Client: A tyrosine flanked by a lysine and a leucine sits in a strand at the binding site of my target, an autophagy-related protein from a viral metagenome.

The target sequence is: MTDAAYKALDFFEHGKVYFTKKILFKDRHSFEKRSSEANKIMEKYSNRIPVICECIGEGLPKIDRNKYLAPSDLSMAQFLYVIRKRIKIKPEQSIYIFVGNSVVVAGCQTIGTVYEHHKDLDGFLYTYYSGENTFG

My starting minibinder is: SNYELPEMLILLEAMLSLAEDEENFDKDVFKRLLKYAKEIPEAGKMLEDELKKLEKAFKNGDFKEMERVLKQAIADVKLASRIIVFDEEDIN

A model of the two together, with the target as the first chain:
Amino acid sequence: MTDAAYKALDFFEHGKVYFTKKILFKDRHSFEKRSSEANKIMEKYSNRIPVICECIGEGLPKIDRNKYLAPSDLSMAQFLYVIRKRIKIKPEQSIYIFVGNSVVVAGCQTIGTVYEHHKDLDGFLYTYYSGENTFG
Amino acid sequence: SNYELPEMLILLEAMLSLAEDEENFDKDVFKRLLKYAKEIPEAGKMLEDELKKLEKAFKNGDFKEMERVLKQAIADVKLASRIIVFDEEDIN
Repeated sequence: MTDAAYKALDFFEHGKVYFTKKILFKDRHSFEKRSSEANKIMEKYSNRIPVICECIGEGLPKIDRNKYLAPSDLSMAQFLYVIRKRIKIKPEQSIYIFVGNSVVVAGCQTIGTVYEHHKDLDGFLYTYYSGENTFG
Repeated sequence: SNYELPEMLILLEAMLSLAEDEENFDKDVFKRLLKYAKEIPEAGKMLEDELKKLEKAFKNGDFKEMERVLKQAIADVKLASRIIVFDEEDIN
């Protein structure tokens, strides 16, 4: 009956539906294909880290390129700086970037170090961006 | 892929060379280089804010600001060129 109750219901149903229906790189490709591709990349490009960058939030532009090979000695801050310039965010939009299972890492860490601690089982390092400061 | 970043770097370095020599500054050449930089699809879009600042500084005759923006844009392009970029379907 109240607006607050309808807003709460809409938020839980809306967020639940959007969250569960968001199709990510892991949902579009089997583990075997992802693992094979990451292995081929690591064999072909020494000292390069295979990174996936995807949108998980609502209302932000989807990045047009989602696969990156970054030098292992590049800092996380340098990598994120480049990613932010590619996302084409409106001036009024906030953006939050997460690594792995919703971990924020220190910008001074190299991509190589971040990879060793947060890489996926398939061999990719996953990064996600959102307009909300919570993962998911 | 990093296509267009070498073209952008050439344009930015040419513009910086012009701006660093205020006494012999060729406005028409600078304006044409700036136009080409803005027209590069991905790189021009990546540097849109910097190119807007650069155009404003150019119109105001603010050589110190032109040099500052150009040096930052060159650094940004050099940093971005260290990362190889693919579409999801570009790798085998």

Consultant: The structures and binding effects here are computational predictions, with no experimental measurements behind them. That tyrosine is the target's Y68. The binder's tail pairs backbone to backbone with its neighbours K67 and L69, while binder helices 3 and 4 lie against the target helix carrying Y81, V82 and K85.

Client: Does E89R leave the binder's affinity intact?

Consultant: Yes, predicted affinity is about the same. In the binder's tail, E89 only grazes target H29 and arginine finds no lasting partner, so its charge seems to matter little. The starting design remains the running best.

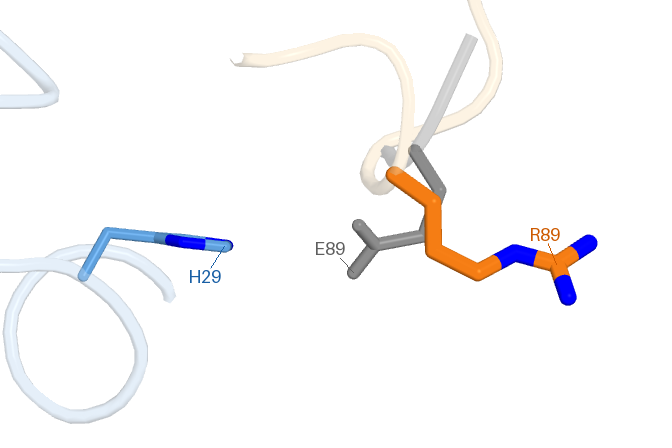
E89R near target H29, with the old side chain in gray, the new one in orange and target residues in blue. Each close-up shows one of several predicted models, with close polar atoms joined by dashes; a bond that most other predictions lack is treated as absent in the text.

Client: In which direction does F86N push binding?

Consultant: Downward, in the prediction. The tail's F86 rests against target K67 and L69. Asparagine keeps the backbone hydrogen bond to K67 but loses L69, which suggests that a small polar side chain cannot replace the ring's hydrophobic contact. F86 stays.

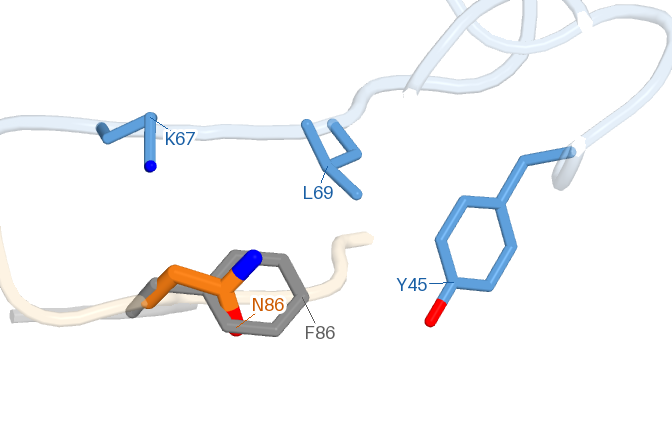
F86N with target Y45, K67 and L69.

Client: Does A43G/M46Y/V85P compromise recognition of the target?

Consultant: No, predicted recognition improves. In helix 3, M46 touches target K85, whereas Y46 lies along both K85 and R86 and adds a backbone hydrogen bond to K85. An aromatic ring suits those long basic side chains. In the tail, P85 keeps valine's contacts with target R65 and Y68 but loses R86. Position 43 makes no lasting contact either way. The credit cannot be divided, and all three enter the running best.

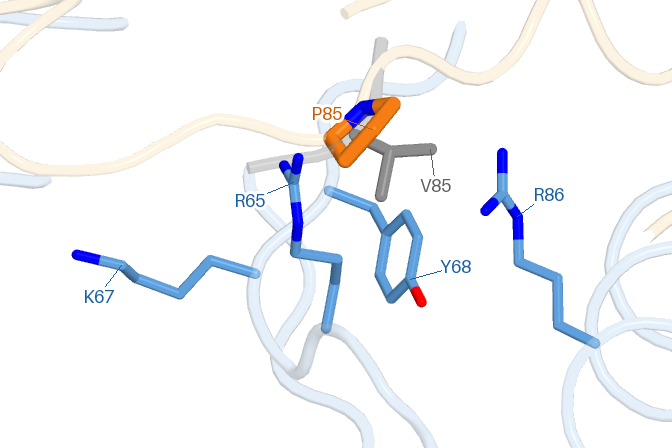
V85P with target R65, K67, Y68 and R86.

Client: Does Y46M/P85V leave affinity intact?

Consultant: No, predicted affinity drops. V85 regains target R86, but M46 only brushes K85 and K88, giving up tyrosine's broader contact. This candidate is the start plus G43, so glycine alone does not account for the previous gain. The running best stands.

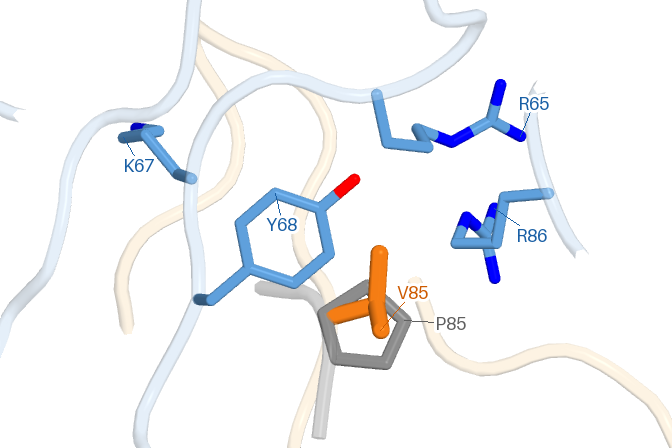
P85V with target R65, K67, Y68 and R86.

Client: Which way does I84L/P85Q/F86Q push binding?

Consultant: Downward, as modelled. L84 keeps the backbone pairing with target L69 and adds side-chain contact with Y45, R48 and L69. Q85 gains a hydrogen bond to target R86. Q86 gains one to K67, but loses the ring's contacts with I41 and Y68. That loss may outweigh the new bonds, though no substitution is isolated here. None is kept.

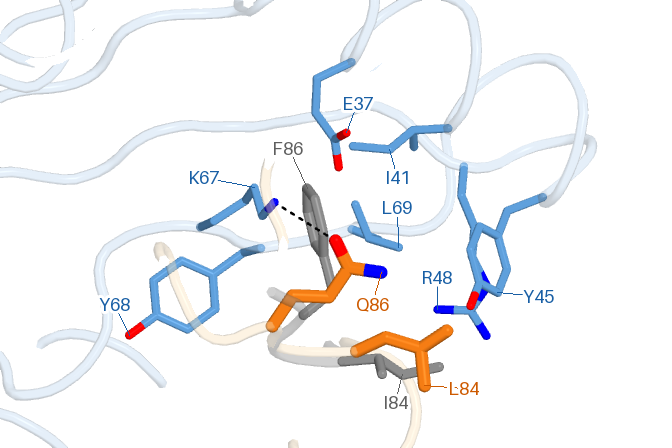
F86Q and I84L with target E37, I41, Y45, R48, K67, Y68 and L69.

Client: Does E42V/F58Y/P85V compromise recognition?

Consultant: No, computed recognition is essentially unaffected. In helix 3, V42 forfeits glutamate's salt bridge to target R65, and position 58 stays out of contact. V85 again reaches target R86. Gains and losses may cancel, but valine at 85 looks tolerable with Y46 present. The running best is unchanged.

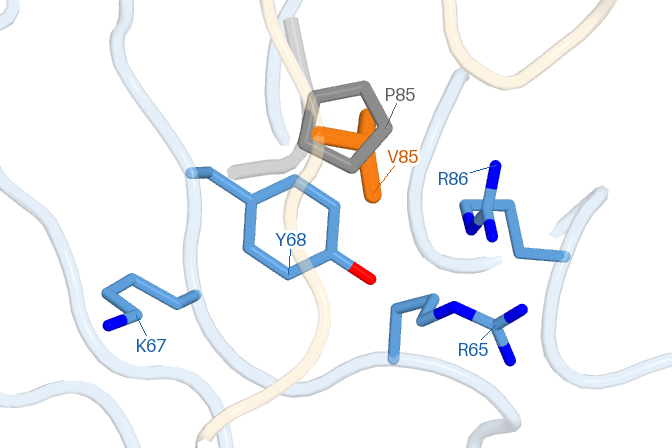
P85V beside target R65, K67, Y68 and R86.

Client: Is affinity intact after L47F/P85V/I91D?

Consultant: No, it is predicted to fall. F47 in helix 3 meets target K85 more fully than leucine does, and V85 keeps R65 and Y68. In the tail, however, I91 lies against target E37, K40 and I41, and aspartate loses them all. Swapping a hydrophobic group for an acid near E37 is a plausible cause, though not an isolated one. The set is dropped.

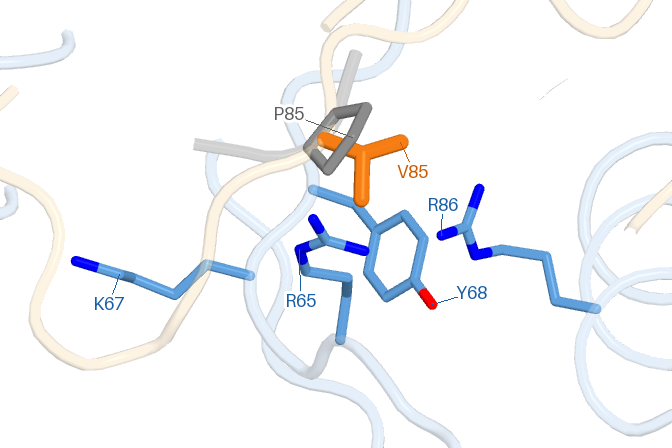
P85V and the nearby target residues R65, K67, Y68 and R86.

Client: In which direction does A80L push binding?

Consultant: Downward, by prediction. A80 in helix 4 sits against target V82, while the larger leucine only skims V82 and K85. Binder Y46 also loses its packing against K85, despite gaining hydrogen bonds elsewhere. I infer that the close fit needs a small side chain, and A80 stays.

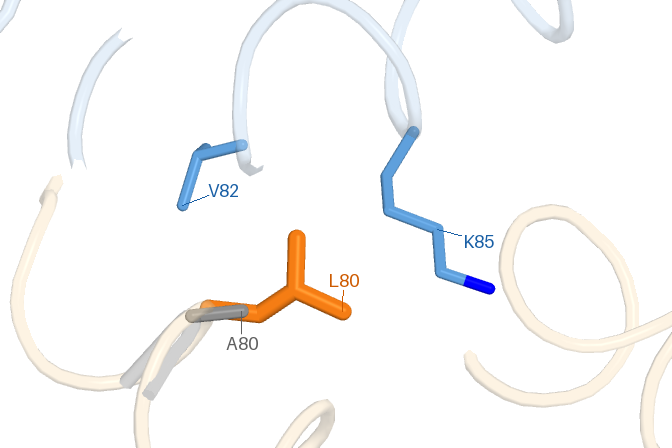
A80L with target V82 and K85.

Client: Does L79E compromise recognition?

Consultant: Yes, predicted recognition is severely compromised. L79 in helix 4 nestles among target Q78, Y81 and V82. With glutamate, no reliable bound arrangement emerges, so there are no new contacts to read. Burying a charge against this largely nonpolar patch is probably too costly. L79 stays.

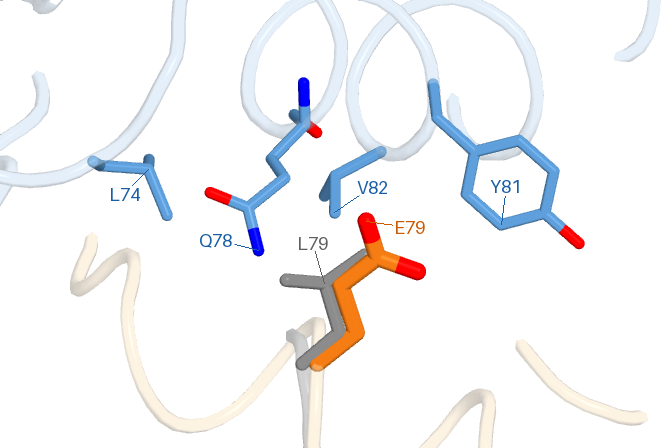
L79E with target L74, Q78, Y81 and V82.

Client: Does L51F/P85V leave affinity intact?

Consultant: Better than intact: predicted affinity increases. Neither residue at 51, in helix 3, holds a contact with the target. V85 recovers target R86, and binder I84 regains side-chain contact with L69, while F86 loses I41 and Y68. Since P85V appears in candidates with every kind of outcome, F51 may help from within the binder, but the contacts do not settle it. Both join the running best.

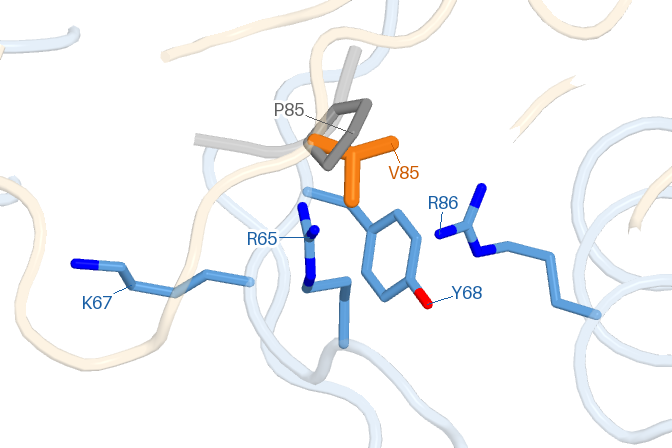
P85V among target R65, K67, Y68 and R86.

Client: Which way does L5F/E48D/F58L/F86Y push binding?

Consultant: Upward, in the model. Y86 keeps phenylalanine's contacts with target K67 and L69, adds I41 and Y68, and hydrogen bonds to E37. Tyrosine preserves the ring while offering a hydroxyl to that acid. In helix 3, D48 forms a salt bridge with target K88, which E48 scarcely reaches. Positions 5 and 58 make no lasting target contact. All four are carried forward, with no single one proven responsible.

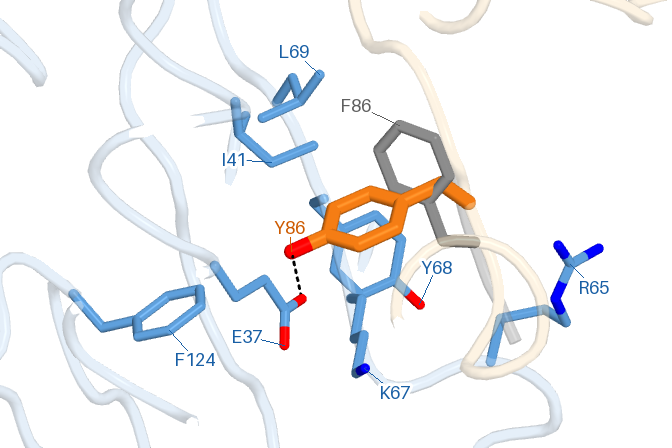
F86Y with target E37, I41, R65, K67, Y68, L69 and F124.

Client: Does E42D/Y46Q/D48R/L79W compromise recognition?

Consultant: Yes, heavily, according to the prediction, which yields no trustworthy complex. The candidate shortens the acid bridging target R65 and R86, removes the ring along K85 and R86, and puts a positive charge by K88. It also brings a bulky tryptophan to leucine's place against Q78, Y81 and V82. Any of these could hurt, and none is kept.

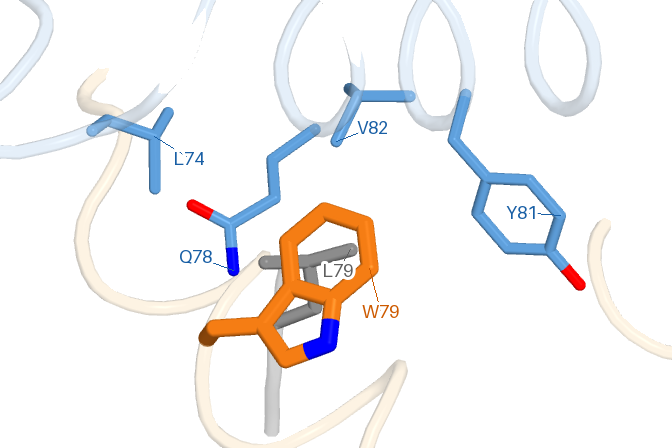
L79W with target L74, Q78, Y81 and V82.

Client: Does D49E leave affinity intact?

Consultant: Yes, computed affinity is about level. Neither acid at this helix 3 position engages the target steadily, so the extra length apparently gains nothing. The running best keeps D49.

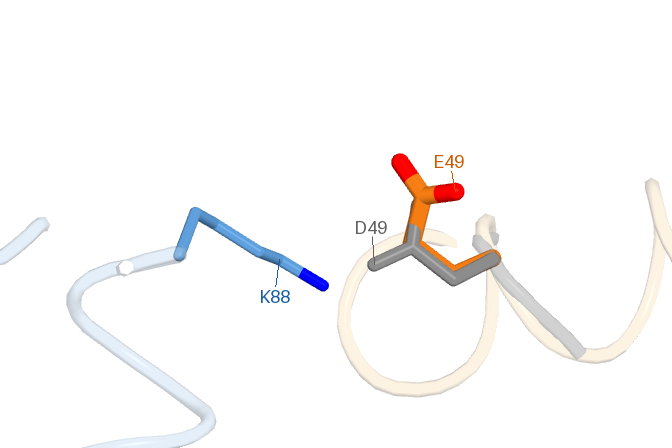
D49E near target K88.

Client: In which direction does A80W/R82Q/I91H push binding?

Consultant: Steeply downward in the prediction, with no dependable placement of the binder. In the running best, A80 meets target V82, I91 touches E37, and R82 in helix 4 lies against P71 and L74 while forming a salt bridge with D73. Glutamine cannot supply that charge, and tryptophan probably crowds position 80, consistent with A80L. The blame cannot be apportioned, and the set is discarded.

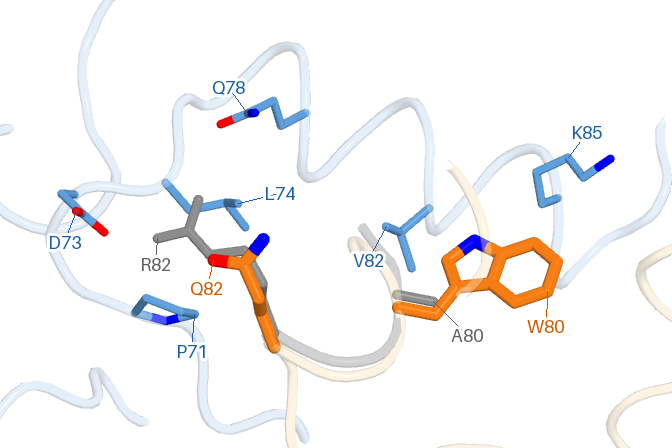
R82Q and A80W with target P71, D73, L74, Q78, V82 and K85.

Client: Does E88F compromise recognition?

Consultant: Yes, predicted recognition suffers. The tail's E88 only brushes target H29 and K67, and phenylalanine merely grazes K67, so the contacts explain little. An exposed hydrophobic ring may suit this basic neighbourhood less well than an acid. E88 stays.

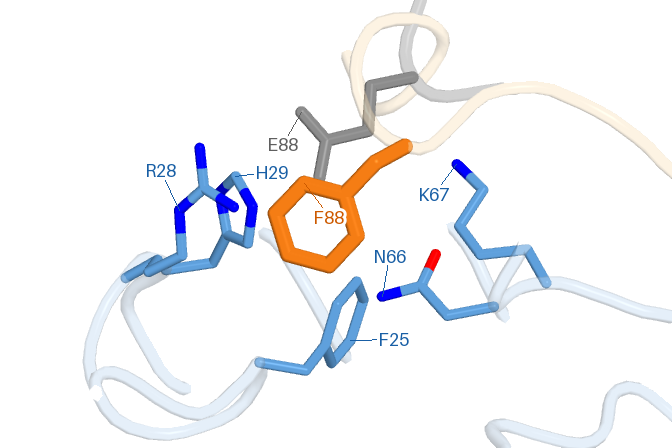
E88F with target F25, R28, H29, N66 and K67.

Client: Does Y36K leave affinity intact?

Consultant: Predicted affinity actually increases. Position 36 is in helix 2, and neither tyrosine nor lysine has a lasting target contact, so the interface does not explain the gain. K36 enters the running best.

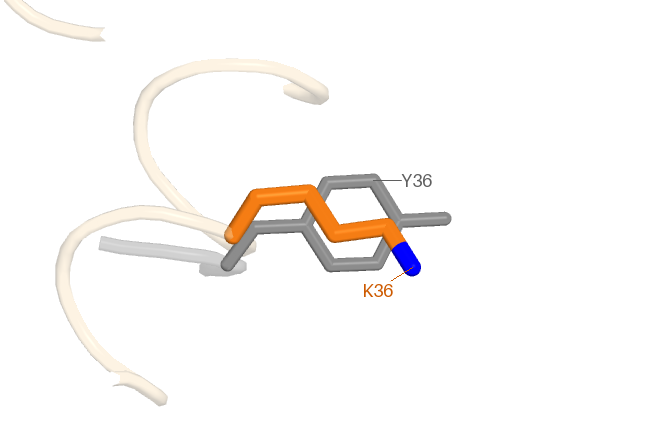
Y36K, with no target residue close enough to be drawn.

Client: Which design is best overall?

Consultant: That one, which is predicted to bind far better than the start. It carries L5F/Y36K/A43G/M46Y/E48D/L51F/F58L/F86Y, with valine restored at 85.

Its sequence is: SNYEFPEMLILLEAMLSLAEDEENFDKDVFKRLLKKAKEIPEGGKYLDDEFKKLEKALKNGDFKEMERVLKQAIADVKLASRIIVYDEEDIN

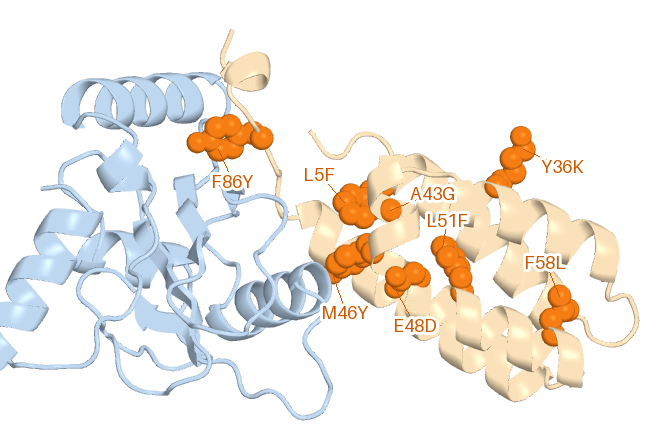
The final complex, with the target in pale blue, the binder in pale orange and side chains that differ from the start as orange spheres.

Client: What does this target want from a binder?

Consultant: The predictions favor a tail that pairs with the target's strand through the backbones of binder positions 84 and 86. Hydrophobic side chains accompany that pairing: I83 against target Y68, L74, F79 and V82, I84 against Y45, R48 and L69, and I91 against I41. Position 86 does best with an aromatic ring, and tyrosine also reaches target E37. Position 85 accepts valine or proline.

On helix 4, they favor leucine at 79 and a small alanine at 80, both against target V82, and arginine at 82 facing D73. On helix 3, they favor tyrosine at 46 along target K85 and R86. Binder acids meet the basic rim: E42 with R65 and R86, D48 with K88, E50 and D76 with K85, D87 with R65, and E88 with K33.

They argue against an acid at 79, bulk at 80, a polar amide at 86 and phenylalanine at 88. With less certainty, since these come only in combinations, they also disfavor tryptophan at 79 and giving up Y46, R82 or I91.